Biochemist: The target is the deazaflavin-dependent nitroreductase of Nocardia asteroides: MSANQSKNSHGGFSRWMQHRMNARMNRKIRGGNGTFMGMDVLILNTVGRRSGAPRQTPISWFPGDDGTYLLVASGGKNGHPDWHLNLMGHPEQATIELPGEAPRPVTPRVLTGAERATAWESITSAQPRYGKYQAKSEHEYAVVSLSAR

The starting nanobody, numbered sequentially, is: QVQLQESGGGLVQAGGSLRLSCAASGRTSSIKIMGWFRKAPGKEREFVAAILLAFDEIYYADSVKGRFAFSRDNAKNTVYLQMNSLKPEDTAVYYCVAITFLPSFTIREEDFDYWGQGTQVTVSS

Predicted starting complex, target first:
């Protein structure tokens, strides 16, 4: 951990704004609107890694091999967003909601090695801004594949 | 590259009104979110209001909701903050802010990559 990395303001803006935007976005997705700024979005349902409480997170996704959904774990404290930690802490309880559809169970898998490299190339070809975002980050973003069960 | 220029600050008595403006220039088509933060002496910076341009949706901090009105002029790349029913606790330097690079739906304060120089608003009792 960098000695100069301050905790960013966990103050009212990030938490408050995120809560309100997530709720609004989840309503739009459940109503059948699954596009945000030209990217496909879904709702990822997890349980809190420590609390067990339900969490509903709108996330952009990219198509993977064999009908899987690829998620990029960008942002978050210490390089890991909460949804990623929750997903990996209780993977058996993960579901996704595609626009207007009921929740469906998924099995997450963190991609590594050549598989991650291929997925990352595909993601950054589709959205070059992810390359720029990664360049500003001190941590390599995890790429998570979700397979329907 | 984006430049943000605020105007409209000043001294006003409690209960009064001010209208802040923020004009954006440069690569304005890259802007995804525009908004306002404020910094009062002895307090951390706090969010005031912002617009998510893709949805044309406006978000307010609870402390200003119902008193402040956010609007924009698309043709001029300018946003406005109409501040009504001002209170002494609204005294702060107000900063126009923008996000031009938003790779996820998660928005953090550090994602605001452009900040204006700030304009002082002083509300006297």
């Amino acid at each position: 951990m960098s000695a100069n990395q301050s905790k960013n303001s966990h103050g009212g803006f990030s938490r408050w704004m995120q809560h309100r935007m997530n709720a609004r976005m989840n309503r739009k997705i459940r109503g059948g609107n699954g596009t945000f700024m030209g990217m496909d979005v879904l709702i990822l349902n997890t349980v809190g890694r420590r609390s067990g409480a339900p969490r509903q997170t709108p996330i952009s996704w990219f198509p993977g091999d064999d009908g899987t959904y690829l998620l990029v774990a960008s942002g978050g404290k210490n390089g890991h967003p909460d949804w990623h930690l929750n997903l990996m802490g209780h993977p058996e309880q993960a579901t996704i909601e595609l626009p207007g559809e009921a929740p469906r169970p998924v099995t997450p898998r963190v991609l590594t090695g050549a598989e991650r490299a291929t997925a990352w190339e595909s993601i950054t070809s589709a959205q070059p801004r992810y390359g720029k975002y990664q360049a500003k980050s001190e941590h390599e973003y995890a790429v998570v594949s979700l397979s329907a069960r | 590259q984006v430049q943000l220029q605020e105007s409209g600050g000043g001294l006003v008595q409690a209960g009064g009104s001010l209208r802040l403006s923020c004009a954006a220039s440069g690569r304005t088509s890259s802007i995804k979110i525009m908004g306002w933060f404020r910094k009062a002496p002895g307090k951390e910076r706090e969010f005031v209001a912002a617009i998510l341009l893709a949805f044309d949706e406006i978000y307010y901090a609870d402390s200003v909701k119902g008193r402040f009105a956010f609007s924009r002029d698309n043709a001029k790349n300018t946003v406005y903050l109409q501040m009504n029913s001002l209170k002494p606790e609204d005294t702060a330097v107000y900063y126009c802010v923008a996000i031009t690079f938003l790779p996820s739906f998660t928005i953090r304060e550090e994602d605001f990559d452009y900040w204006g120089q700030g304009t002082q608003v002083t509300v006297s009792s």

Structural biologist: All structures and binding effects here are model predictions, so experiments might show something different.

Biochemist: What does changing the binder's proline 103 to isoleucine, in CDR3, do?

Structural biologist: Predicted affinity is about the same. Neither version settles into a reliable pose, so there are no contacts to interpret. The start remains the reference.

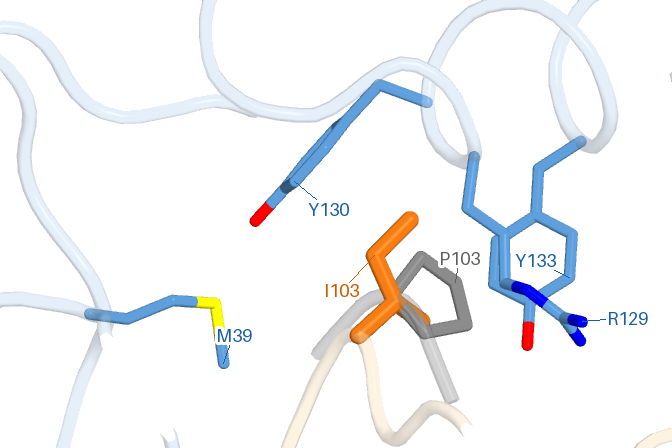
Proline 103 to isoleucine near target Met39, Arg129 and Tyr130, with the old side chain gray, the new one orange and target residues blue. Only one of the repeated predictions is pictured each time, with dashes for its possible hydrogen bonds; the text goes by what most predictions agree on, which may be fewer bonds.

Biochemist: And phenylalanine 55 to serine in CDR2, with arginine 108 to proline in CDR3?

Structural biologist: Predicted affinity is lower, and both are dropped. The placement is still uncertain, so the structure offers no explanation.

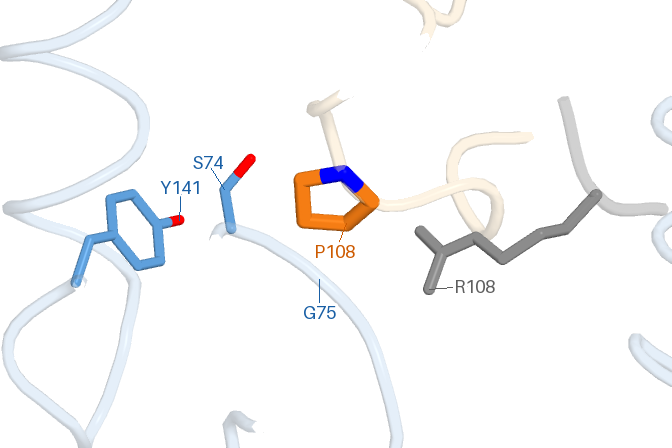
Arginine 108 to proline near target Ser74, Gly75 and Tyr141, with the old binder laid onto the new pose.

Biochemist: What about lysine 32 to phenylalanine in CDR1, with glutamate 57 to leucine in CDR2?

Structural biologist: Predicted affinity is much higher, and this becomes the reference. A credible pose emerges: Phe32 lies against the target's Met21, Phe36 and Met37, and Leu57 against its helical Trp16, Met17, Arg20 and Arg24. Replacing charges with hydrophobic groups probably suits this greasy surface, though I can't divide the credit.

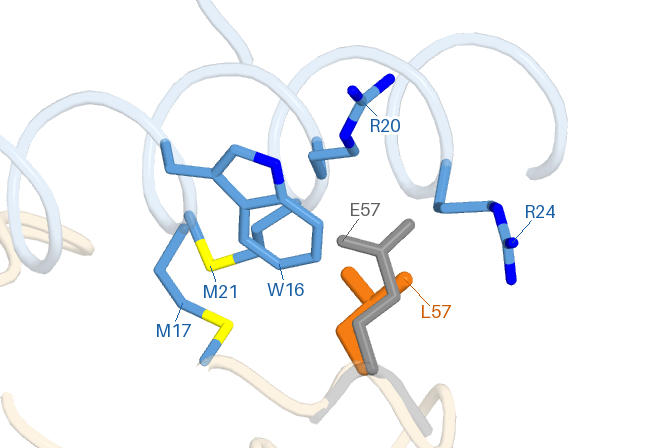
Glutamate 57 to leucine near target Trp16, Met17, Arg20 and Arg24, with the old binder laid onto the new pose.

Biochemist: Suppose we change leucine 57 to tyrosine and, in CDR3, phenylalanine 105 to lysine.

Structural biologist: Predicted affinity is far lower, so the reference stands. The pose shifts, and Tyr57 hydrogen-bonds to target Arg24 but leaves Met17. Phe105 nestles among target Met25, Phe36, Val41, Ile59 and Ser60, whereas lysine reaches only Gln18 and Pro58. That largely hydrophobic pocket may reject a charge, although either change could contribute.

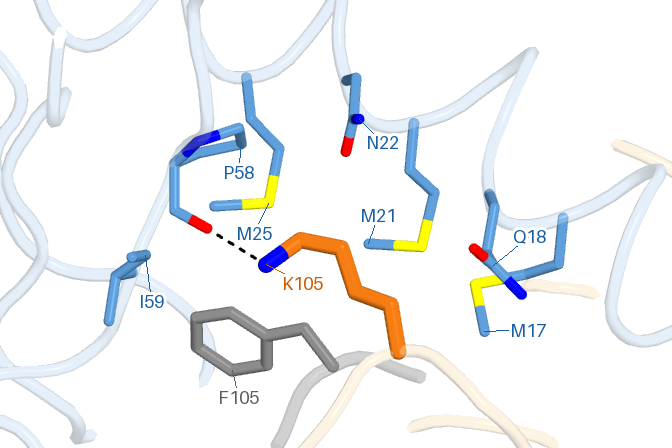
Phenylalanine 105 to lysine near target Gln18, Met25, Pro58 and Ile59.

Biochemist: How does phenylalanine 101 to valine, in CDR3, fare?

Structural biologist: It gives higher predicted affinity and is carried forward. The ring rests on target Arg129, while valine meets Met37 and Met39. The binder's Pro103 and Ser104 gain backbone hydrogen bonds to target Ser60 and Ser74, respectively, suggesting that a compact hydrophobic residue lets the loop seat better.

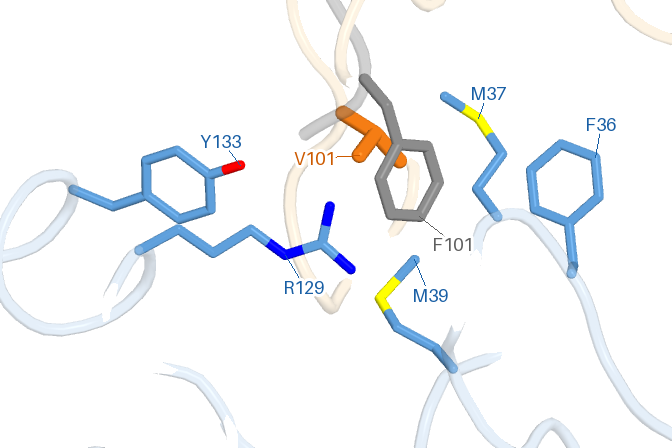
Phenylalanine 101 to valine near target Met37, Met39 and Arg129.

Biochemist: And serine 104 to glycine, in the same loop?

Structural biologist: Predicted affinity is essentially unchanged, and we keep serine. It hydrogen-bonds to target Val72, Ser74 and Trp83, while glycine retains only a backbone bond to Ser74. The hydroxyl's bonds apparently add little, or rearranged packing nearby compensates.

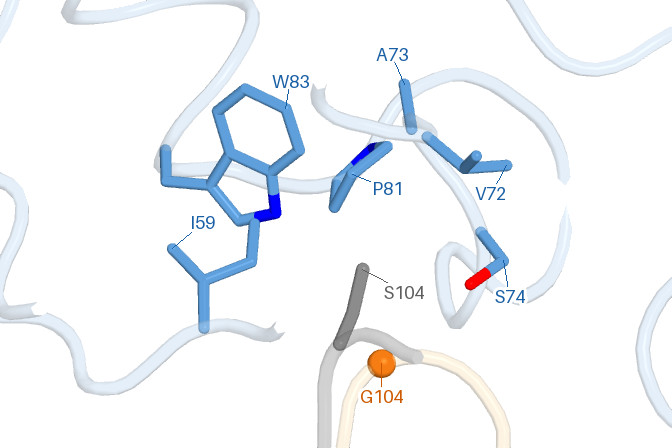
Serine 104 to glycine near target Val72, Ser74 and Trp83.

Biochemist: What about serine 104 to arginine?

Structural biologist: Here predicted affinity is lower, so serine stays. Arginine lies against target Ser74, Gly75 and Tyr133 without serine's hydrogen bonds, and the binder's Pro103 loses its backbone pairing with target Ser60. Since glycine is tolerated, bulk or positive charge is the likelier problem.

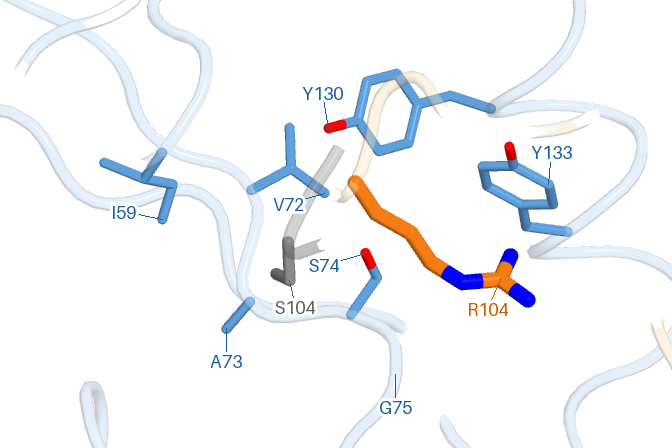
Serine 104 to arginine near target Ser74, Gly75 and Tyr133.

Biochemist: And threonine 106 to glutamate with isoleucine 107 to proline, both in CDR3?

Structural biologist: The pair has lower predicted affinity and is discarded. Glu106 leans on target Gln18, which threonine only grazes. Pro107 keeps isoleucine's packing against target Phe13, Met17, Gln18 and Met21, but its backbone bonds to Ser14 instead of Gln18. Proline's rigidity may distort the loop, though glutamate could also matter.

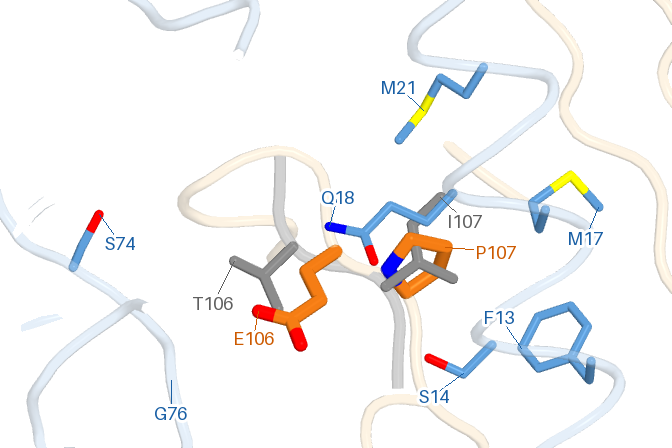
Isoleucine 107 to proline and threonine 106 to glutamate near target Phe13, Ser14, Gln18 and Met21.

Biochemist: What happens with isoleucine 33 to threonine in CDR1 and leucine 102 to phenylalanine in CDR3?

Structural biologist: Predicted affinity is much lower, and neither is kept. Thr33 gives up isoleucine's contact with target Phe13, and Phe102 merely brushes Tyr133, where leucine sits snugly. The pose moves too, perhaps because both hydrophobic contacts weaken together.

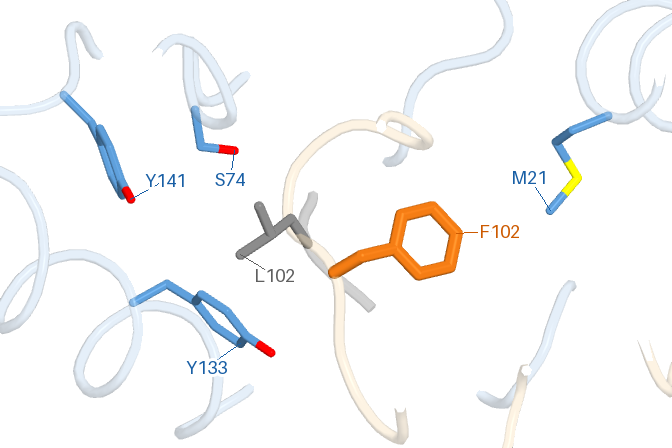
Leucine 102 to phenylalanine near target Met21, Ser74 and Tyr133.

Biochemist: And valine 101 to arginine with leucine 102 to alanine?

Structural biologist: The reference holds, as predicted affinity is far lower. No dependable pose remains. Plausibly, arginine suits target Met37 and Met39 poorly and alanine is too short to replace leucine against Tyr133, but the effects aren't separable.

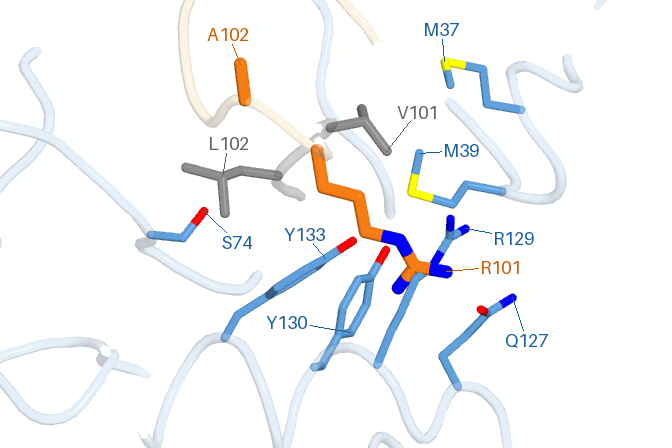
Valine 101 to arginine and leucine 102 to alanine near target Met37, Met39 and Tyr133, with the variant laid onto the earlier pose.

Biochemist: How about serine 30 to proline in CDR1, with serine 104 to tyrosine?

Structural biologist: This design has much lower predicted affinity and is set aside. Pro30 makes fuller contact with target Met37, but Tyr104 lies on Ser74 and Gly75 without serine's hydrogen bonds, and the binder's Val101 and Leu102 lose packing. Crowding at 104 would fit the arginine result, though proline may share responsibility.

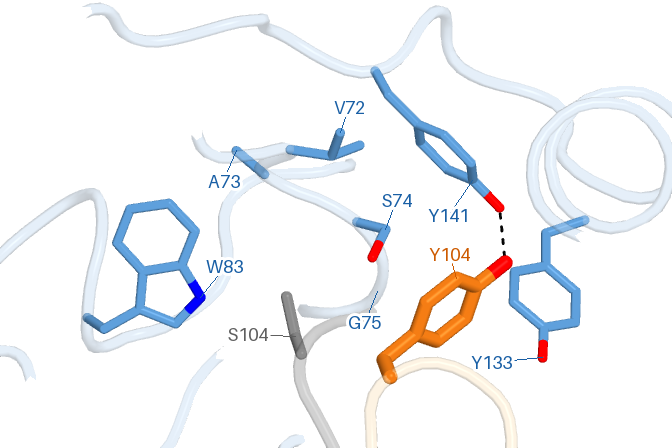
Serine 104 to tyrosine near target Ser74, Gly75 and Trp83.

Biochemist: What does isoleucine 107 to arginine do?

Structural biologist: Predicted affinity is far lower, so isoleucine stays. The model can no longer place the binder reliably. Isoleucine fits against target Phe13, Met17, Gln18 and Met21, a mostly nonpolar helix face that probably cannot accommodate a long, charged side chain.

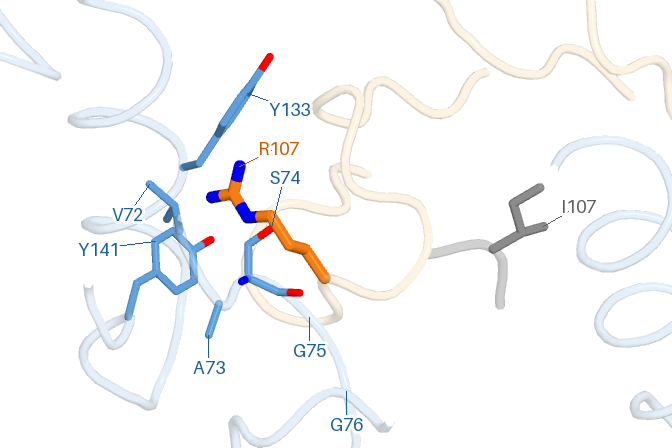
Isoleucine 107 to arginine near target Ser74, Gly75 and Tyr133, with the variant laid onto the earlier pose.

Biochemist: And arginine 108 to asparagine?

Structural biologist: Predicted affinity hardly moves, and the reference is unchanged. Both residues only skim target Ser14 and Gly76, so this position seems peripheral.

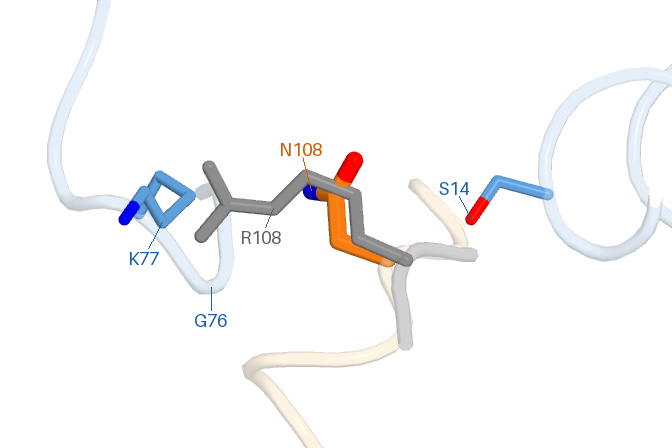
Arginine 108 to asparagine near target Ser14, Gly76 and Lys77.

Biochemist: In CDR2, what about leucine 52 to isoleucine with phenylalanine 55 to glutamine?

Structural biologist: Predicted affinity is much lower, and both are rejected. The pose becomes uncertain. In the reference, Leu52 touches target Met17 and Met21, and Phe55 covers Met21, Arg24, Met25 and Phe36. Losing that ring is a plausible cause, but isoleucine's different branching could also interfere.

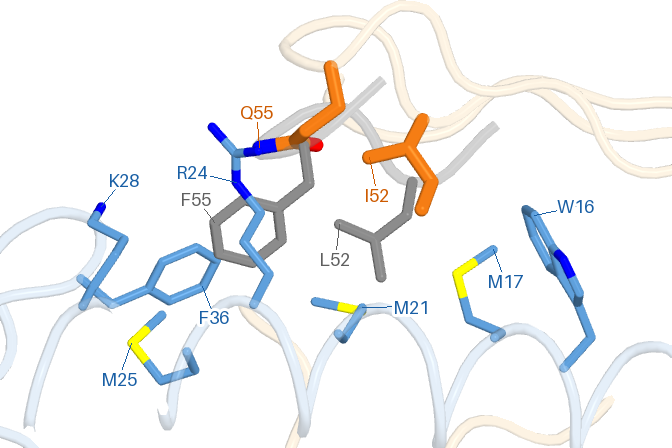
Phenylalanine 55 to glutamine and leucine 52 to isoleucine near target Met17, Met21, Met25 and Phe36.

Biochemist: And proline 103 to methionine?

Structural biologist: With far lower predicted affinity, it isn't kept. Proline sits against target Val72 and Tyr130. Methionine reaches Tyr133 and Tyr141 but loses Val72 and the backbone-to-backbone bond with Ser60. Proline probably shapes the docked loop; the neutral isoleucine result says little, since that design lacks a reliable pose.

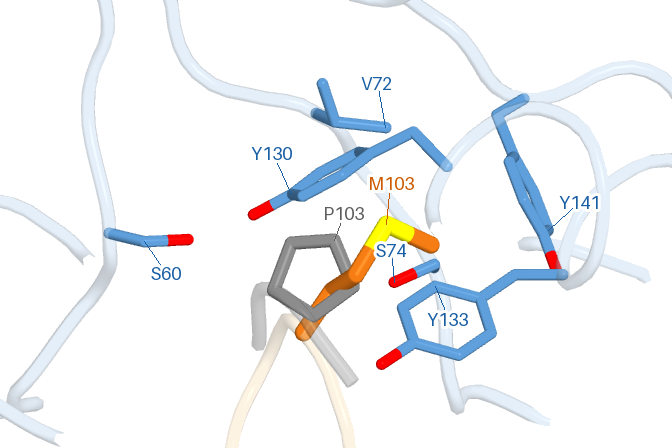
Proline 103 to methionine near target Ser60, Val72, Tyr130 and Tyr141.

Biochemist: What follows from phenylalanine 32 to asparagine, with glutamate 109 to threonine in CDR3?

Structural biologist: Much lower predicted affinity, leaving the reference in place. No convincing pose survives. Phe32 ordinarily contacts target Met21 and Phe36, while Glu109 rests on Phe13 and bonds through its backbone to Ser14. Small polar replacements may weaken either site.

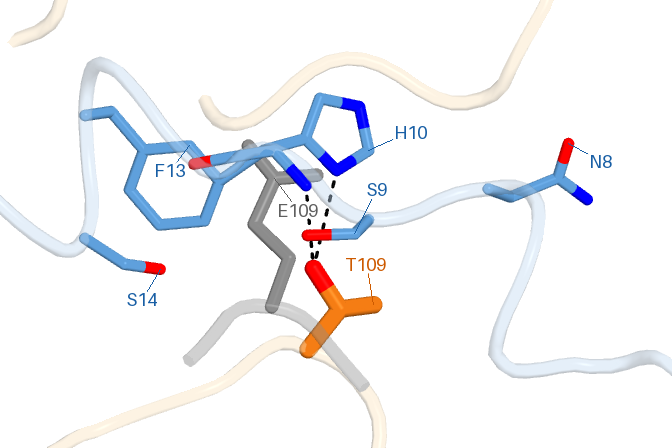
Glutamate 109 to threonine near target His10, Phe13 and Ser14.

Biochemist: And serine 104 to aspartate with threonine 106 to isoleucine?

Structural biologist: Predicted affinity is higher, making this the reference. Asp104 keeps hydrogen bonds to target Ser74 and Trp83 and trades the one to Val72's backbone for Gly75's. Ile106 settles against target Gly75 and Pro81, whereas threonine makes only glancing contacts. A short hydrogen-bond acceptor and added hydrophobic packing may both help, but neither is isolated.

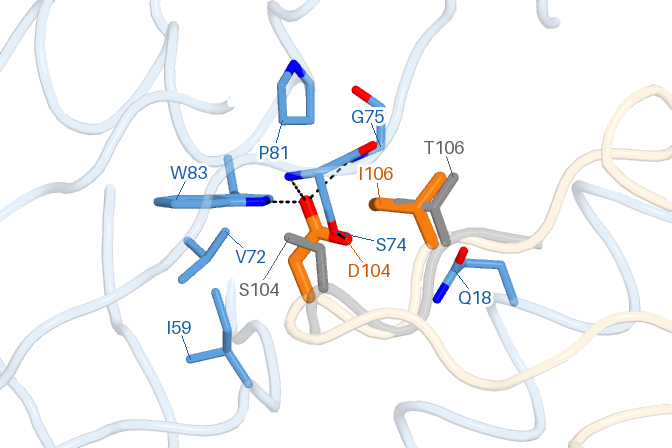
Serine 104 to aspartate and threonine 106 to isoleucine near target Ser74, Gly75, Pro81 and Trp83.

Biochemist: What about phenylalanine 32 to lysine, with threonine 100 to serine in CDR3?

Structural biologist: Predicted affinity is far lower, and neither is adopted. The pose shifts, Lys32 trades target Met21 and Phe36 for Met37, and Ser100 loses threonine's hydrogen bond and packing with Tyr133. This fits a hydrophobic preference at 32, though the change at 100 may also count.

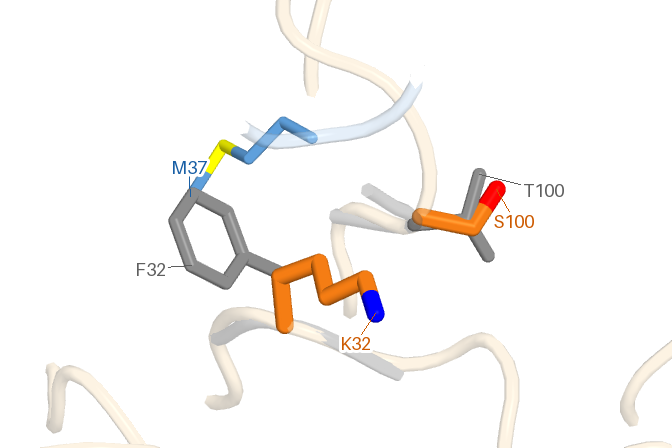
Phenylalanine 32 to lysine and threonine 100 to serine, with target Met37 drawn and the old binder laid onto the new pose.

Biochemist: Which design is best overall?

Structural biologist: The one carrying Phe32, Leu57, Val101, Asp104 and Ile106, with a confident pose and much higher predicted affinity than the start: QVQLQESGGGLVQAGGSLRLSCAASGRTSSIFIMGWFRKAPGKEREFVAAILLAFDLIYYADSVKGRFAFSRDNAKNTVYLQMNSLKPEDTAVYYCVAITVLPDFIIREEDFDYWGQGTQVTVSS

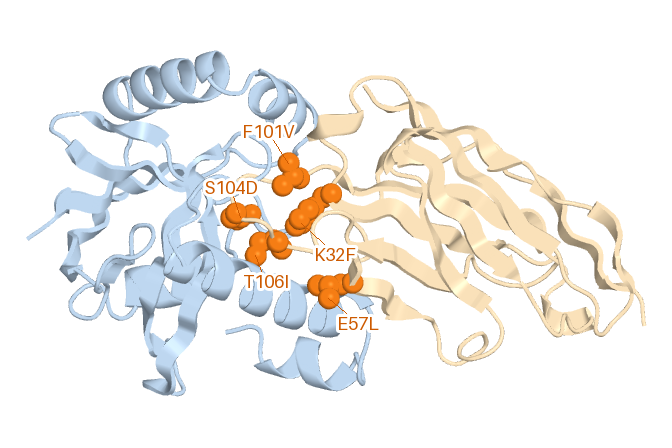
The final complex, target pale blue and binder pale orange, with side chains that differ from the start as orange spheres.

Biochemist: So what does this target want from a binder?

Structural biologist: The predictions favor hydrophobic coverage of the target's helix around Phe13, Met17 and Met21 and its neighboring Phe36, supplied by the binder's Phe32, Ile33, Leu52, Phe55, Leu57 and Ile107. In CDR3, they favor Thr100 and Leu102 against target Tyr133, compact Val101 against Met37 and Met39, Pro103 pairing with Ser60, and aromatic Phe105 in the pocket by Val41 and Ile59. Binder position 104 suits a small residue, with aspartate alongside Ile106 faring best, while 108 tolerates asparagine.

They disfavor bulk at 104, methionine at 103, and charged or polar replacements at the hydrophobic contacts, most clearly arginine at 107. Preferences drawn from paired changes remain less certain.